# Reading a nanobody interface, edit by edit

The surface this nanobody covers is mostly one helical stretch of a DUF4160 domain-containing protein from Pseudomonadota, where hydrophobic side chains lie beside charged ones. All structures and effects here come from models, and none has been checked by experiment.

Target: MLPFRLTVLRVVGLRFHFYSDEGTEPAHIHVDAGDAECKFWLSPVALARNRGMSAVDIRKIERLVYEYQVFLLEKYDDFQRQ

Starting nanobody, the initial lead: DVQLVESGGGVVQPGGSLRLSCVASGYTVSKRSNGWYRQAPGKEREKVAHILRNGRILYADSAKGRFTISRDESKNTVYLQMNSLRPEDTAAYYCRAIDPEEIVVYWGQGTLVTVSS

This is the structural model for those sequences.
């Protein structure tokens, strides 16, 4: 079965989501904007991977990840329990 | 409705300790993410500590090793034990609760902590 994407937050044209089969990595979040995507660790917040986001966009996304950190971690932990 | 009432603030000398309490009503403390934020004069409000529903704990770097967050379901209360207090810990401390299913944030009224000789 193909992995599922679970969107947990949409802000200013950014989509924050998880994949259903991410394994045992530390808590993280994927972020899409059009064709671009990146991945951030959540504890502590740090860029993990960038595929097509500009440096300006990465700084903006990092601020948003910090702002929503507790919410994103709650969703990550709930998702992993399933 | 949800209410959060902080207490335990006060004036203390450097190196001292205080325990802040946040009594919750309208929900059970283990059913939401709870935490403490603080705001010093002229500064933005900053996260101090948070305890998630499943028990995961987050500390700000400034709090690690000195502060401990905990909760007590029998009293429906969230605590922040603050040890080795420094003048830079002087701030209004706010209790916060987050319902991630509704993306709703609740704040208490704040309790003032002053660390000075």

Numbering runs sequentially along each chain, without an antibody scheme. Edited residues belong to the binder, and the residues they touch belong to the target. Each variant is built on and compared with the current lead.

## Variant 1

In CDR3, Ile98 touches Val70, Ile103 touches Phe71, and Val104 has no steady partner. Pro100 contacts Phe71 and Glu74, and its backbone hydrogen-bonds to Lys75. What do p.Ile98Leu, p.Pro100Val, p.Ile103Asn and p.Val104Ile do?

Result: They are predicted to strengthen binding and are carried forward. Leu98 spans Val70 and Phe71, Val100 rests against Glu74 and Lys75, and Asn103 keeps Phe71. Leucine's wider hydrophobic coverage may help, though no edit is isolated.

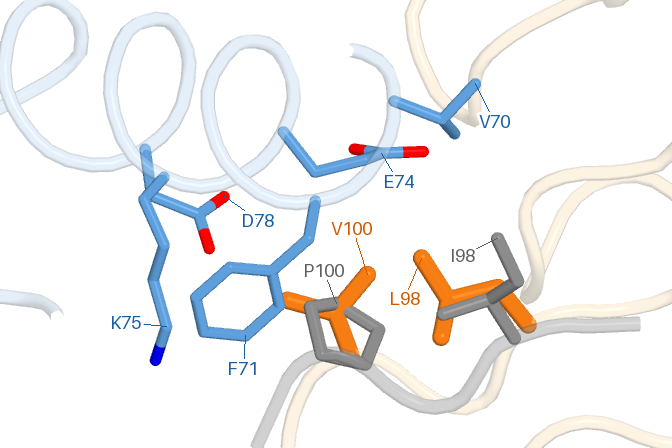
Edits p.Pro100Val and p.Ile98Leu near Val70, Phe71, Glu74 and Lys75, with old side chains gray, new ones orange and target residues blue. The close-ups each come from a single predicted structure, whose polar contacts are dashed; some don't hold up in repeat predictions, and the text doesn't count them.

## Variant 2

Arg56 in CDR2 touches Leu73 and forms a salt bridge with Asp77, while Leu98 covers Val70 and Phe71. How do p.Arg56Lys and p.Leu98Phe fare?

Result: The pair is predicted to weaken binding. Lys56 hydrogen-bonds to Ser43 instead, Phe98 trades Val70 for Glu74, and binder Asn103 loses Phe71. The ring may fit the hydrophobic patch poorly.

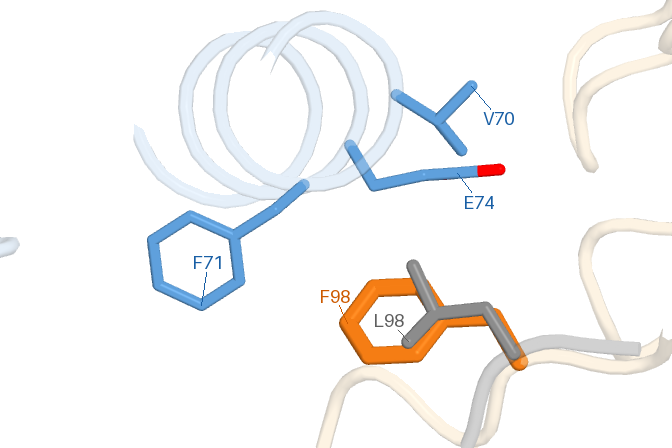
Edit p.Leu98Phe beside Val70, Phe71 and Glu74.

## Variant 3

Arg53 in CDR2 forms salt bridges with Glu74 and Asp78, Arg56 pairs with Asp77, and Arg96 grazes Val70. What follows from p.Arg53Phe, p.Arg56Pro and p.Arg96Ser?

Result: Predicted binding weakens sharply, and no reliable binding arrangement emerges. Removing positive charges that face an acidic surface is a plausible cause.

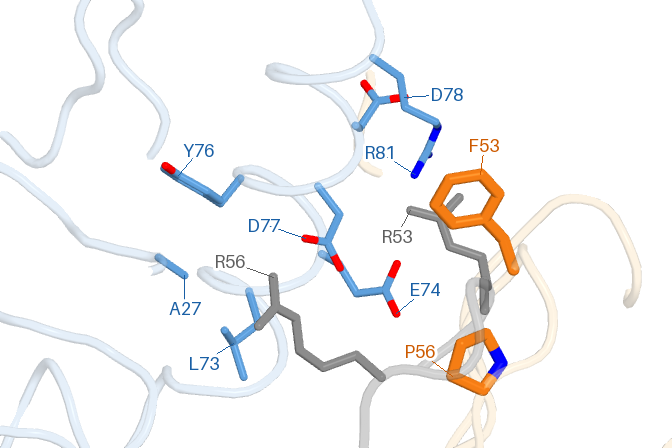
Edits p.Arg53Phe and p.Arg56Pro near Glu74, Asp77 and Asp78.

## Variant 4

Ser33 in CDR1 hydrogen-bonds to Glu74, and Leu58 in CDR2 lies against Gln69 and Leu73. What about p.Ser33Asn with p.Leu58Ile?

Result: The edits are predicted to weaken binding greatly, leaving the docking uncertain. Asparagine's extra bulk or isoleucine's earlier branching may disturb a close fit.

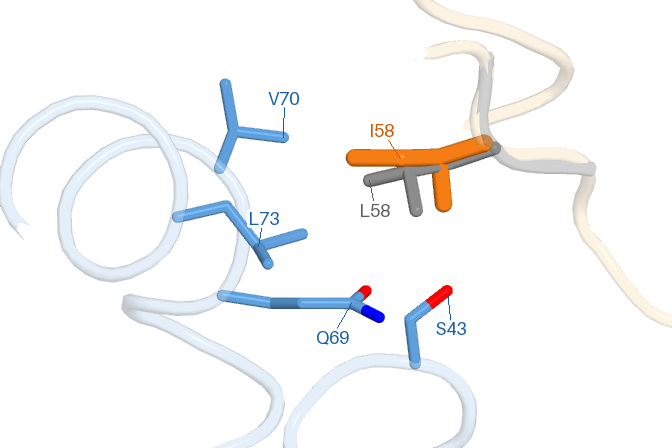
Edit p.Leu58Ile beside Gln69, Val70 and Leu73.

## Variant 5

Leu52 in CDR2 contacts Leu73 and Glu74, and Arg56 contacts Leu73 and Asp77. What happens with p.Leu52Tyr and p.Arg56His?

Result: Much weaker binding is predicted, with no dependable placement. Tyrosine may crowd the helix, while histidine lacks arginine's reach and steady charge.

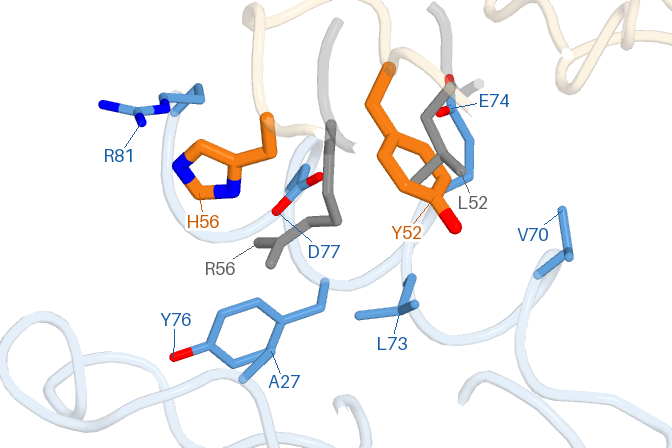
Edits p.Leu52Tyr and p.Arg56His near Leu73, Glu74 and Asp77.

## Variant 6

Ser33 hydrogen-bonds to Glu74, and Asn54 in CDR2 to Asp77. How do p.Ser33Ala and p.Asn54Ser compare?

Result: This variant is predicted to strengthen binding and becomes the current lead. Ala33 touches Glu74 without a hydrogen bond, while Ser54 keeps its bond to Asp77. Binder Leu52 gains Val70 and binder Arg53 bonds to Glu74's backbone, suggesting that smaller residues let the loops settle closer.

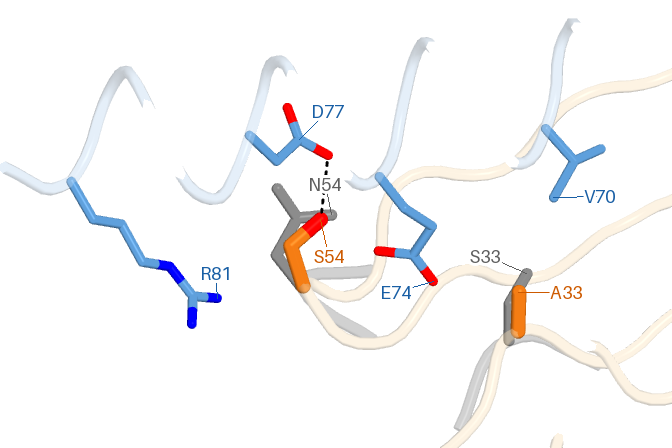
Edits p.Ser33Ala and p.Asn54Ser near Glu74 and Asp77.

## Variant 7

Leu52 now meets Val70, Leu73 and Glu74, Leu58 meets Leu73, and Arg96 skims Val70. What do p.Leu52Ala, p.Leu58Ile and p.Arg96Leu do?

Result: They are predicted to weaken binding severely, and the modelled complex is unreliable. Shortening one leucine and reshaping the other may undo hydrophobic packing.

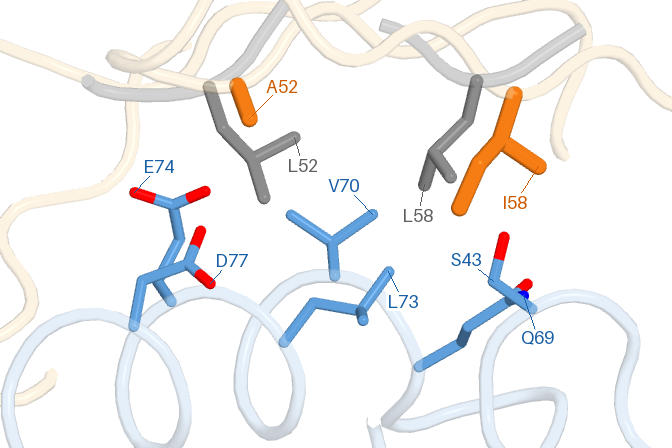
Edits p.Leu58Ile and p.Leu52Ala near Val70, Leu73 and Glu74.

## Variant 8

Arg32 brushes Glu74, Arg53 bridges Glu74 and Asp78, Leu58 touches Leu73, and Asn103 touches Phe71. What comes of p.Arg32Ile, p.Arg53Ile, p.Leu58Ala and p.Asn103Tyr?

Result: Predicted binding falls steeply. Ile53 still touches Glu74 but forms no salt bridges, and Ala58 loses Leu73. These losses probably outweigh Tyr103's added contact with Tyr68.

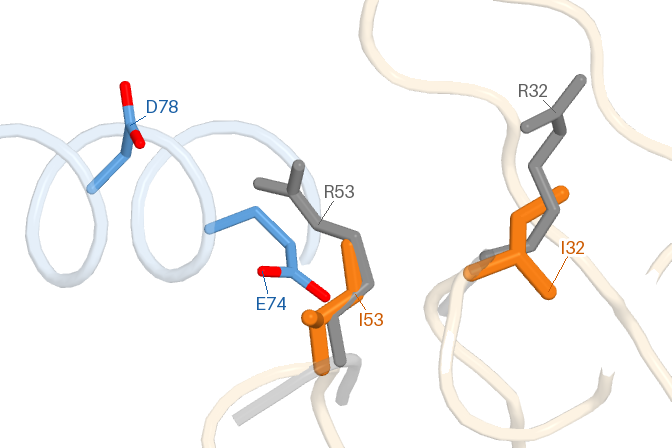
Edits p.Arg53Ile and p.Arg32Ile near Glu74 and Asp78.

## Variant 9

Lys31 and Asn34 in CDR1 have no steady partners, while His50 in CDR2 touches Val70. How do p.Lys31Ser, p.Asn34His and p.His50Pro fare?

Result: Stronger binding is predicted, so all three stay. Pro50 keeps Val70, and the other two remain without steady contacts. Binder Arg56 gains a hydrogen bond to Ser43, but binder Ser54 loses its bond to Asp77 and binder Leu52 leaves Leu73. The contacts do not explain the gain.

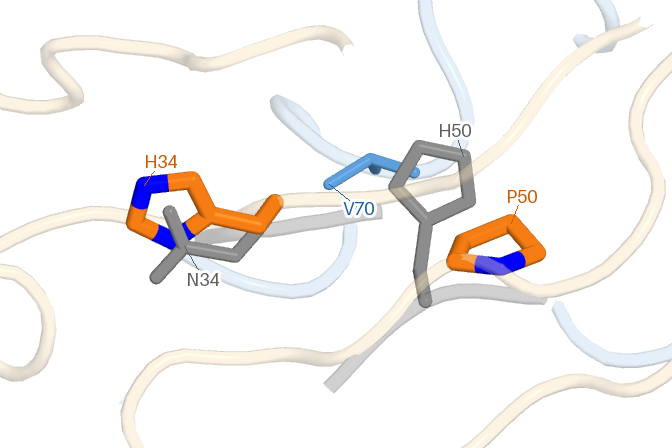
Edits p.His50Pro and p.Asn34His with target Val70.

## Variant 10

Leu58 rests on Leu73, and Leu98 on Val70 and Phe71. What follows from p.Leu58Trp and p.Leu98Tyr?

Result: These edits are predicted to weaken binding. Trp58 swaps Leu73 for Ser43, Tyr66 and Gln69, while Tyr98 keeps only Phe71. As in variant 2, a ring at 98 loses Val70 and binder Asn103 loses Phe71, which suggests crowding.

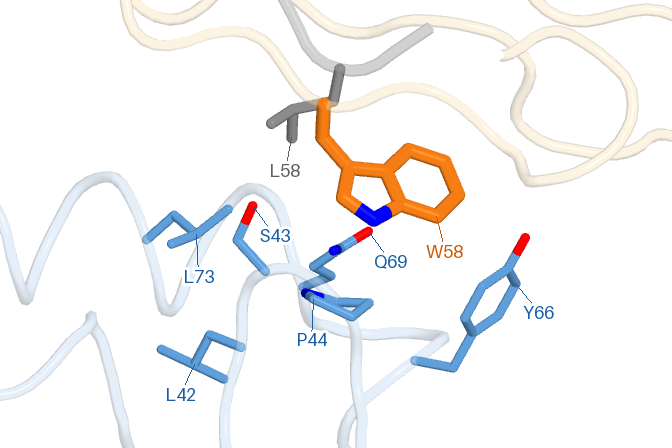
Edit p.Leu58Trp among Ser43, Tyr66, Gln69 and Leu73.

## Variant 11

Neither Ile57 in CDR2 nor Asp99 in CDR3 steadily touches the target. What do p.Ile57Thr and p.Asp99Glu do?

Result: They are predicted to strengthen binding and join the current lead. Neither gains a steady contact, so any benefit is presumably indirect, perhaps through loop shape.

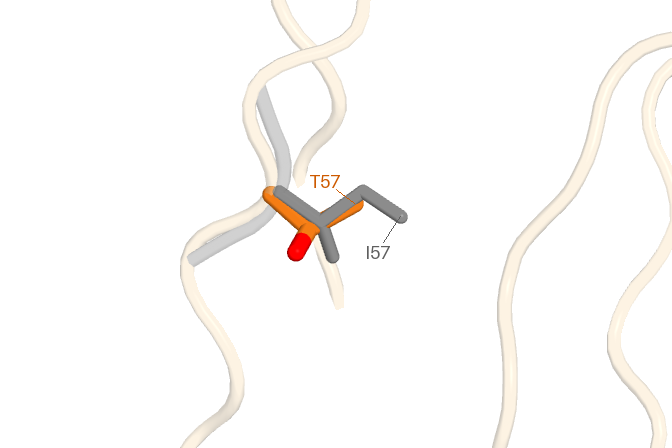
Edit p.Ile57Thr, with no target residue near enough to draw.

## Variant 12

Arg53 pairs with Glu74 and Asp78, close to the target's like-charged Arg81, and Asn103 touches Phe71. What about p.Arg53Gln with p.Asn103Ile?

Result: The combination is predicted to weaken binding substantially. Gln53 keeps its backbone hydrogen bond to Glu74 but loses both salt bridges, although binder Arg56 regains one with Asp77. The missing charge is a likely cause, but Ile103, still on Phe71, may contribute.

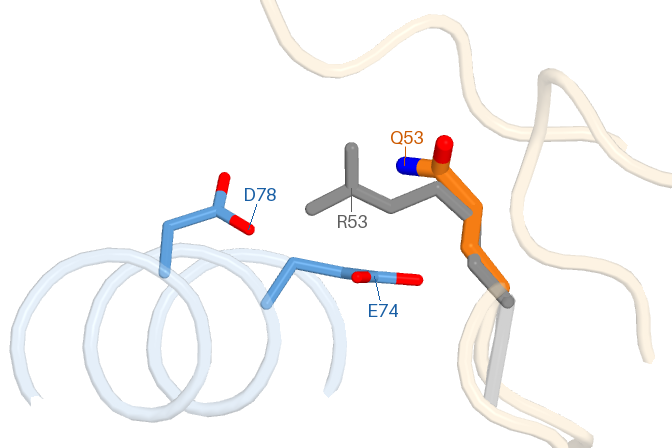
Edit p.Arg53Gln beside Glu74 and Asp78.

## Variant 13

Ala33 touches Glu74, Arg53 bridges Glu74 and Asp78, and Asn103 meets Phe71. What happens with p.Ala33Phe, p.Arg53Gly and p.Asn103Met?

Result: Binding is predicted to be far weaker, with no trustworthy docking. Phenylalanine may crowd Glu74, and glycine cannot form salt bridges.

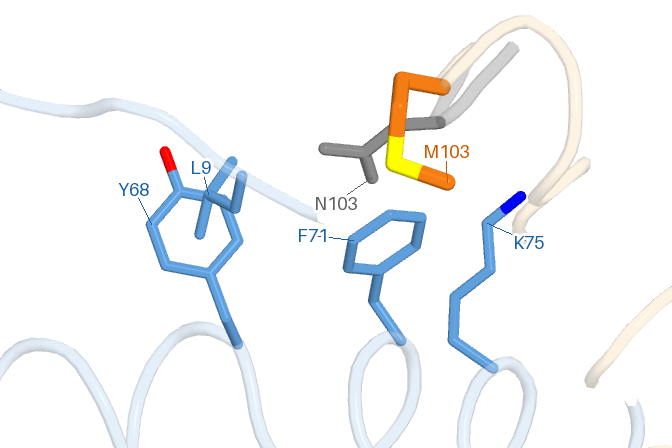
Edit p.Asn103Met, overlaid on the current lead's pose, near Tyr68, Phe71 and Lys75.

## Variant 14

Leu52 touches Glu74, Arg53 pairs with Glu74 and Asp78, Leu58 touches Leu73, and Glu101 grazes Lys75. How do p.Leu52Ala, p.Arg53Trp, p.Leu58Asp and p.Glu101Gly fare?

Result: They are predicted to weaken binding drastically, and the binder's position is unresolved. Lost packing, lost salt bridges and a charge facing hydrophobic Leu73 could each contribute.

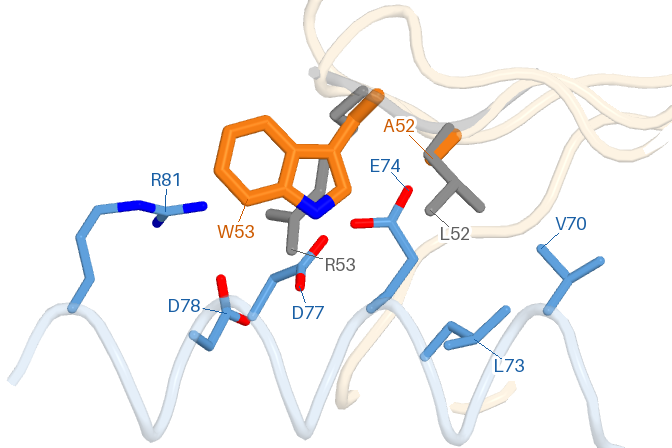
Edits p.Arg53Trp and p.Leu52Ala, overlaid on the current lead's pose, near Leu73, Glu74 and Asp78.

## Variant 15

Thr28 in CDR1 has no steady partner, and Pro50 touches Val70. What comes of p.Thr28Ala and p.Pro50His?

Result: Predicted binding weakens, although His50 still touches Val70. Together with variant 9, this hints that proline helps, perhaps by stiffening the backbone, but neither comparison isolates it.

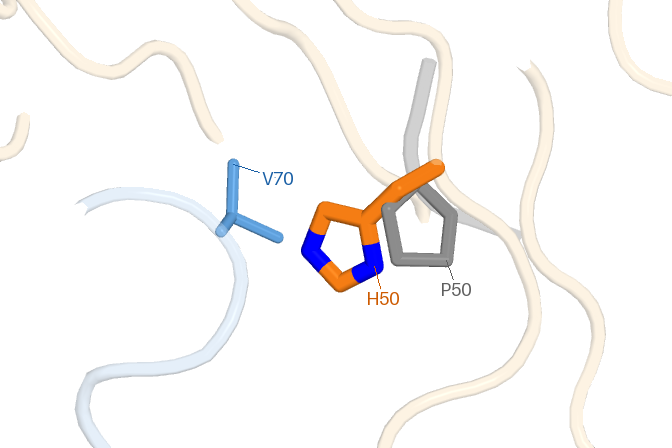
Edit p.Pro50His beside Val70.

## Variant 16

Ala33 lies against Glu74, and Arg56 hydrogen-bonds to Ser43. What do p.Ala33Asp and p.Arg56Lys do?

Result: A large loss of binding is predicted, without a credible complex. Asp33 would face Glu74, so repulsion is plausible, though Lys56 may share the blame.

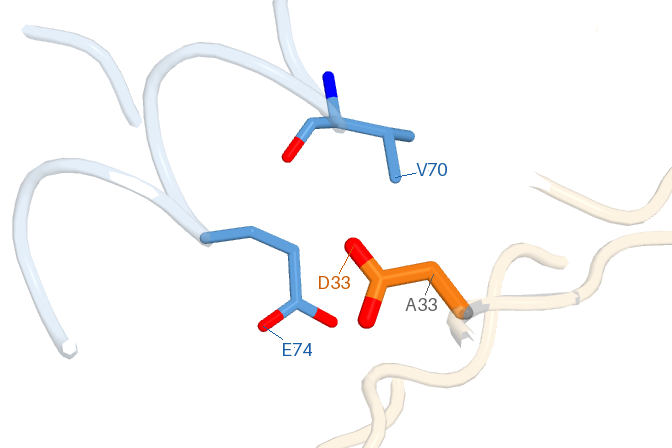
Edit p.Ala33Asp, overlaid on the current lead's pose, near Val70 and Glu74.

## Variant 17

Pro50 touches Val70, Arg53 bridges Glu74 and Asp78, and Glu101 brushes Lys75. What follows from p.Pro50Ser, p.Arg53Lys and p.Glu101Arg?

Result: The set is predicted to weaken binding. Ser50 only skims Val70, Lys53 keeps just the Asp78 salt bridge, and binder Leu58 loses Leu73. Retaining the charge may explain why this loss is milder than with neutral residues at 53.

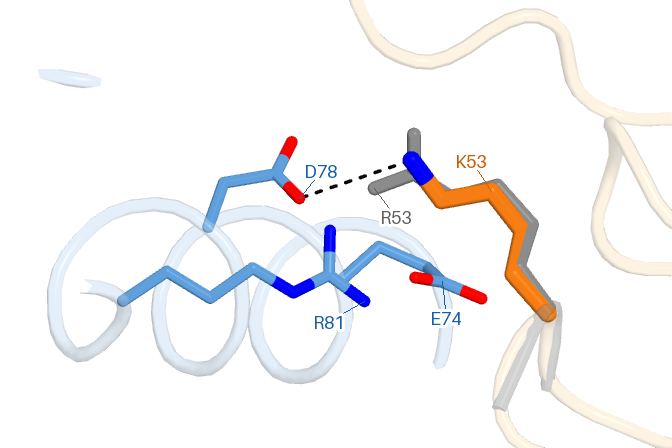
Edit p.Arg53Lys near Glu74, Asp78 and Arg81.

## Variant 18

Val100 contacts Glu74 and Lys75, and Asn103 contacts Phe71. How do p.Val100Phe and p.Asn103Ile compare?

Result: They are predicted to weaken binding considerably. Phe100 also reaches Asp78, and Ile103 keeps Phe71. A ring may suit these charged neighbours poorly, but Ile103, shared with variant 12, is also suspect.

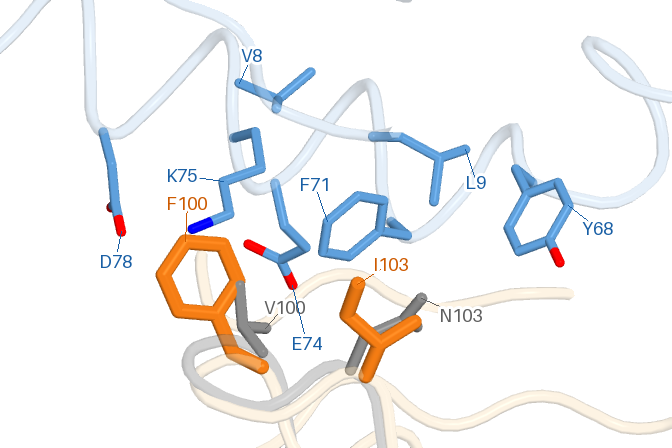
Edits p.Val100Phe and p.Asn103Ile near Phe71, Glu74, Lys75 and Asp78.

## What this target wants

The best design is variant 11, which also carries the edits of variants 1, 6 and 9. It is predicted to bind far more strongly than the start, with a confidently modelled interface.

Final nanobody: DVQLVESGGGVVQPGGSLRLSCVASGYTVSSRAHGWYRQAPGKEREKVAPILRSGRTLYADSAKGRFTISRDESKNTVYLQMNSLRPEDTAAYYCRALEVEENIVYWGQGTLVTVSS

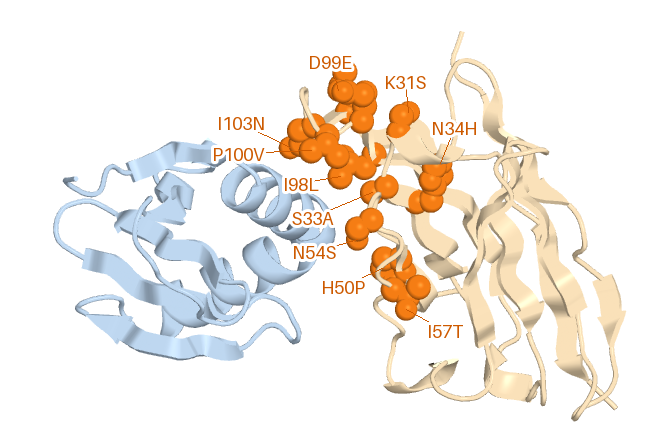
The final complex, with the target pale blue, the binder pale orange and side chains that differ from the start as orange spheres.

Because edits always come in groups, each preference is an inference. Most consistently, the predictions favor arginine at binder position 53, whose broad charged tip pairs with target Glu74 and Asp78. They also favor a small Ala33 and a medium-sized Leu52 against target Glu74.

On the target's hydrophobic patch, they favor binder Pro50 on Val70, Leu58 on Leu73, Leu98 across Val70 and Phe71, and Asn103 beside Phe71. At the margins, binder Val100 meets Glu74 and Lys75, Arg56 hydrogen-bonds to Ser43, and framework Lys47 bonds to the backbone of Tyr66.

The predictions argue against a neutral residue at binder position 53, bulk or negative charge at 33, replacing Arg56 or the leucines at 52 and 58, and aromatic rings at 98 or 100. Matching shape and charge appears to matter more than touching additional target residues.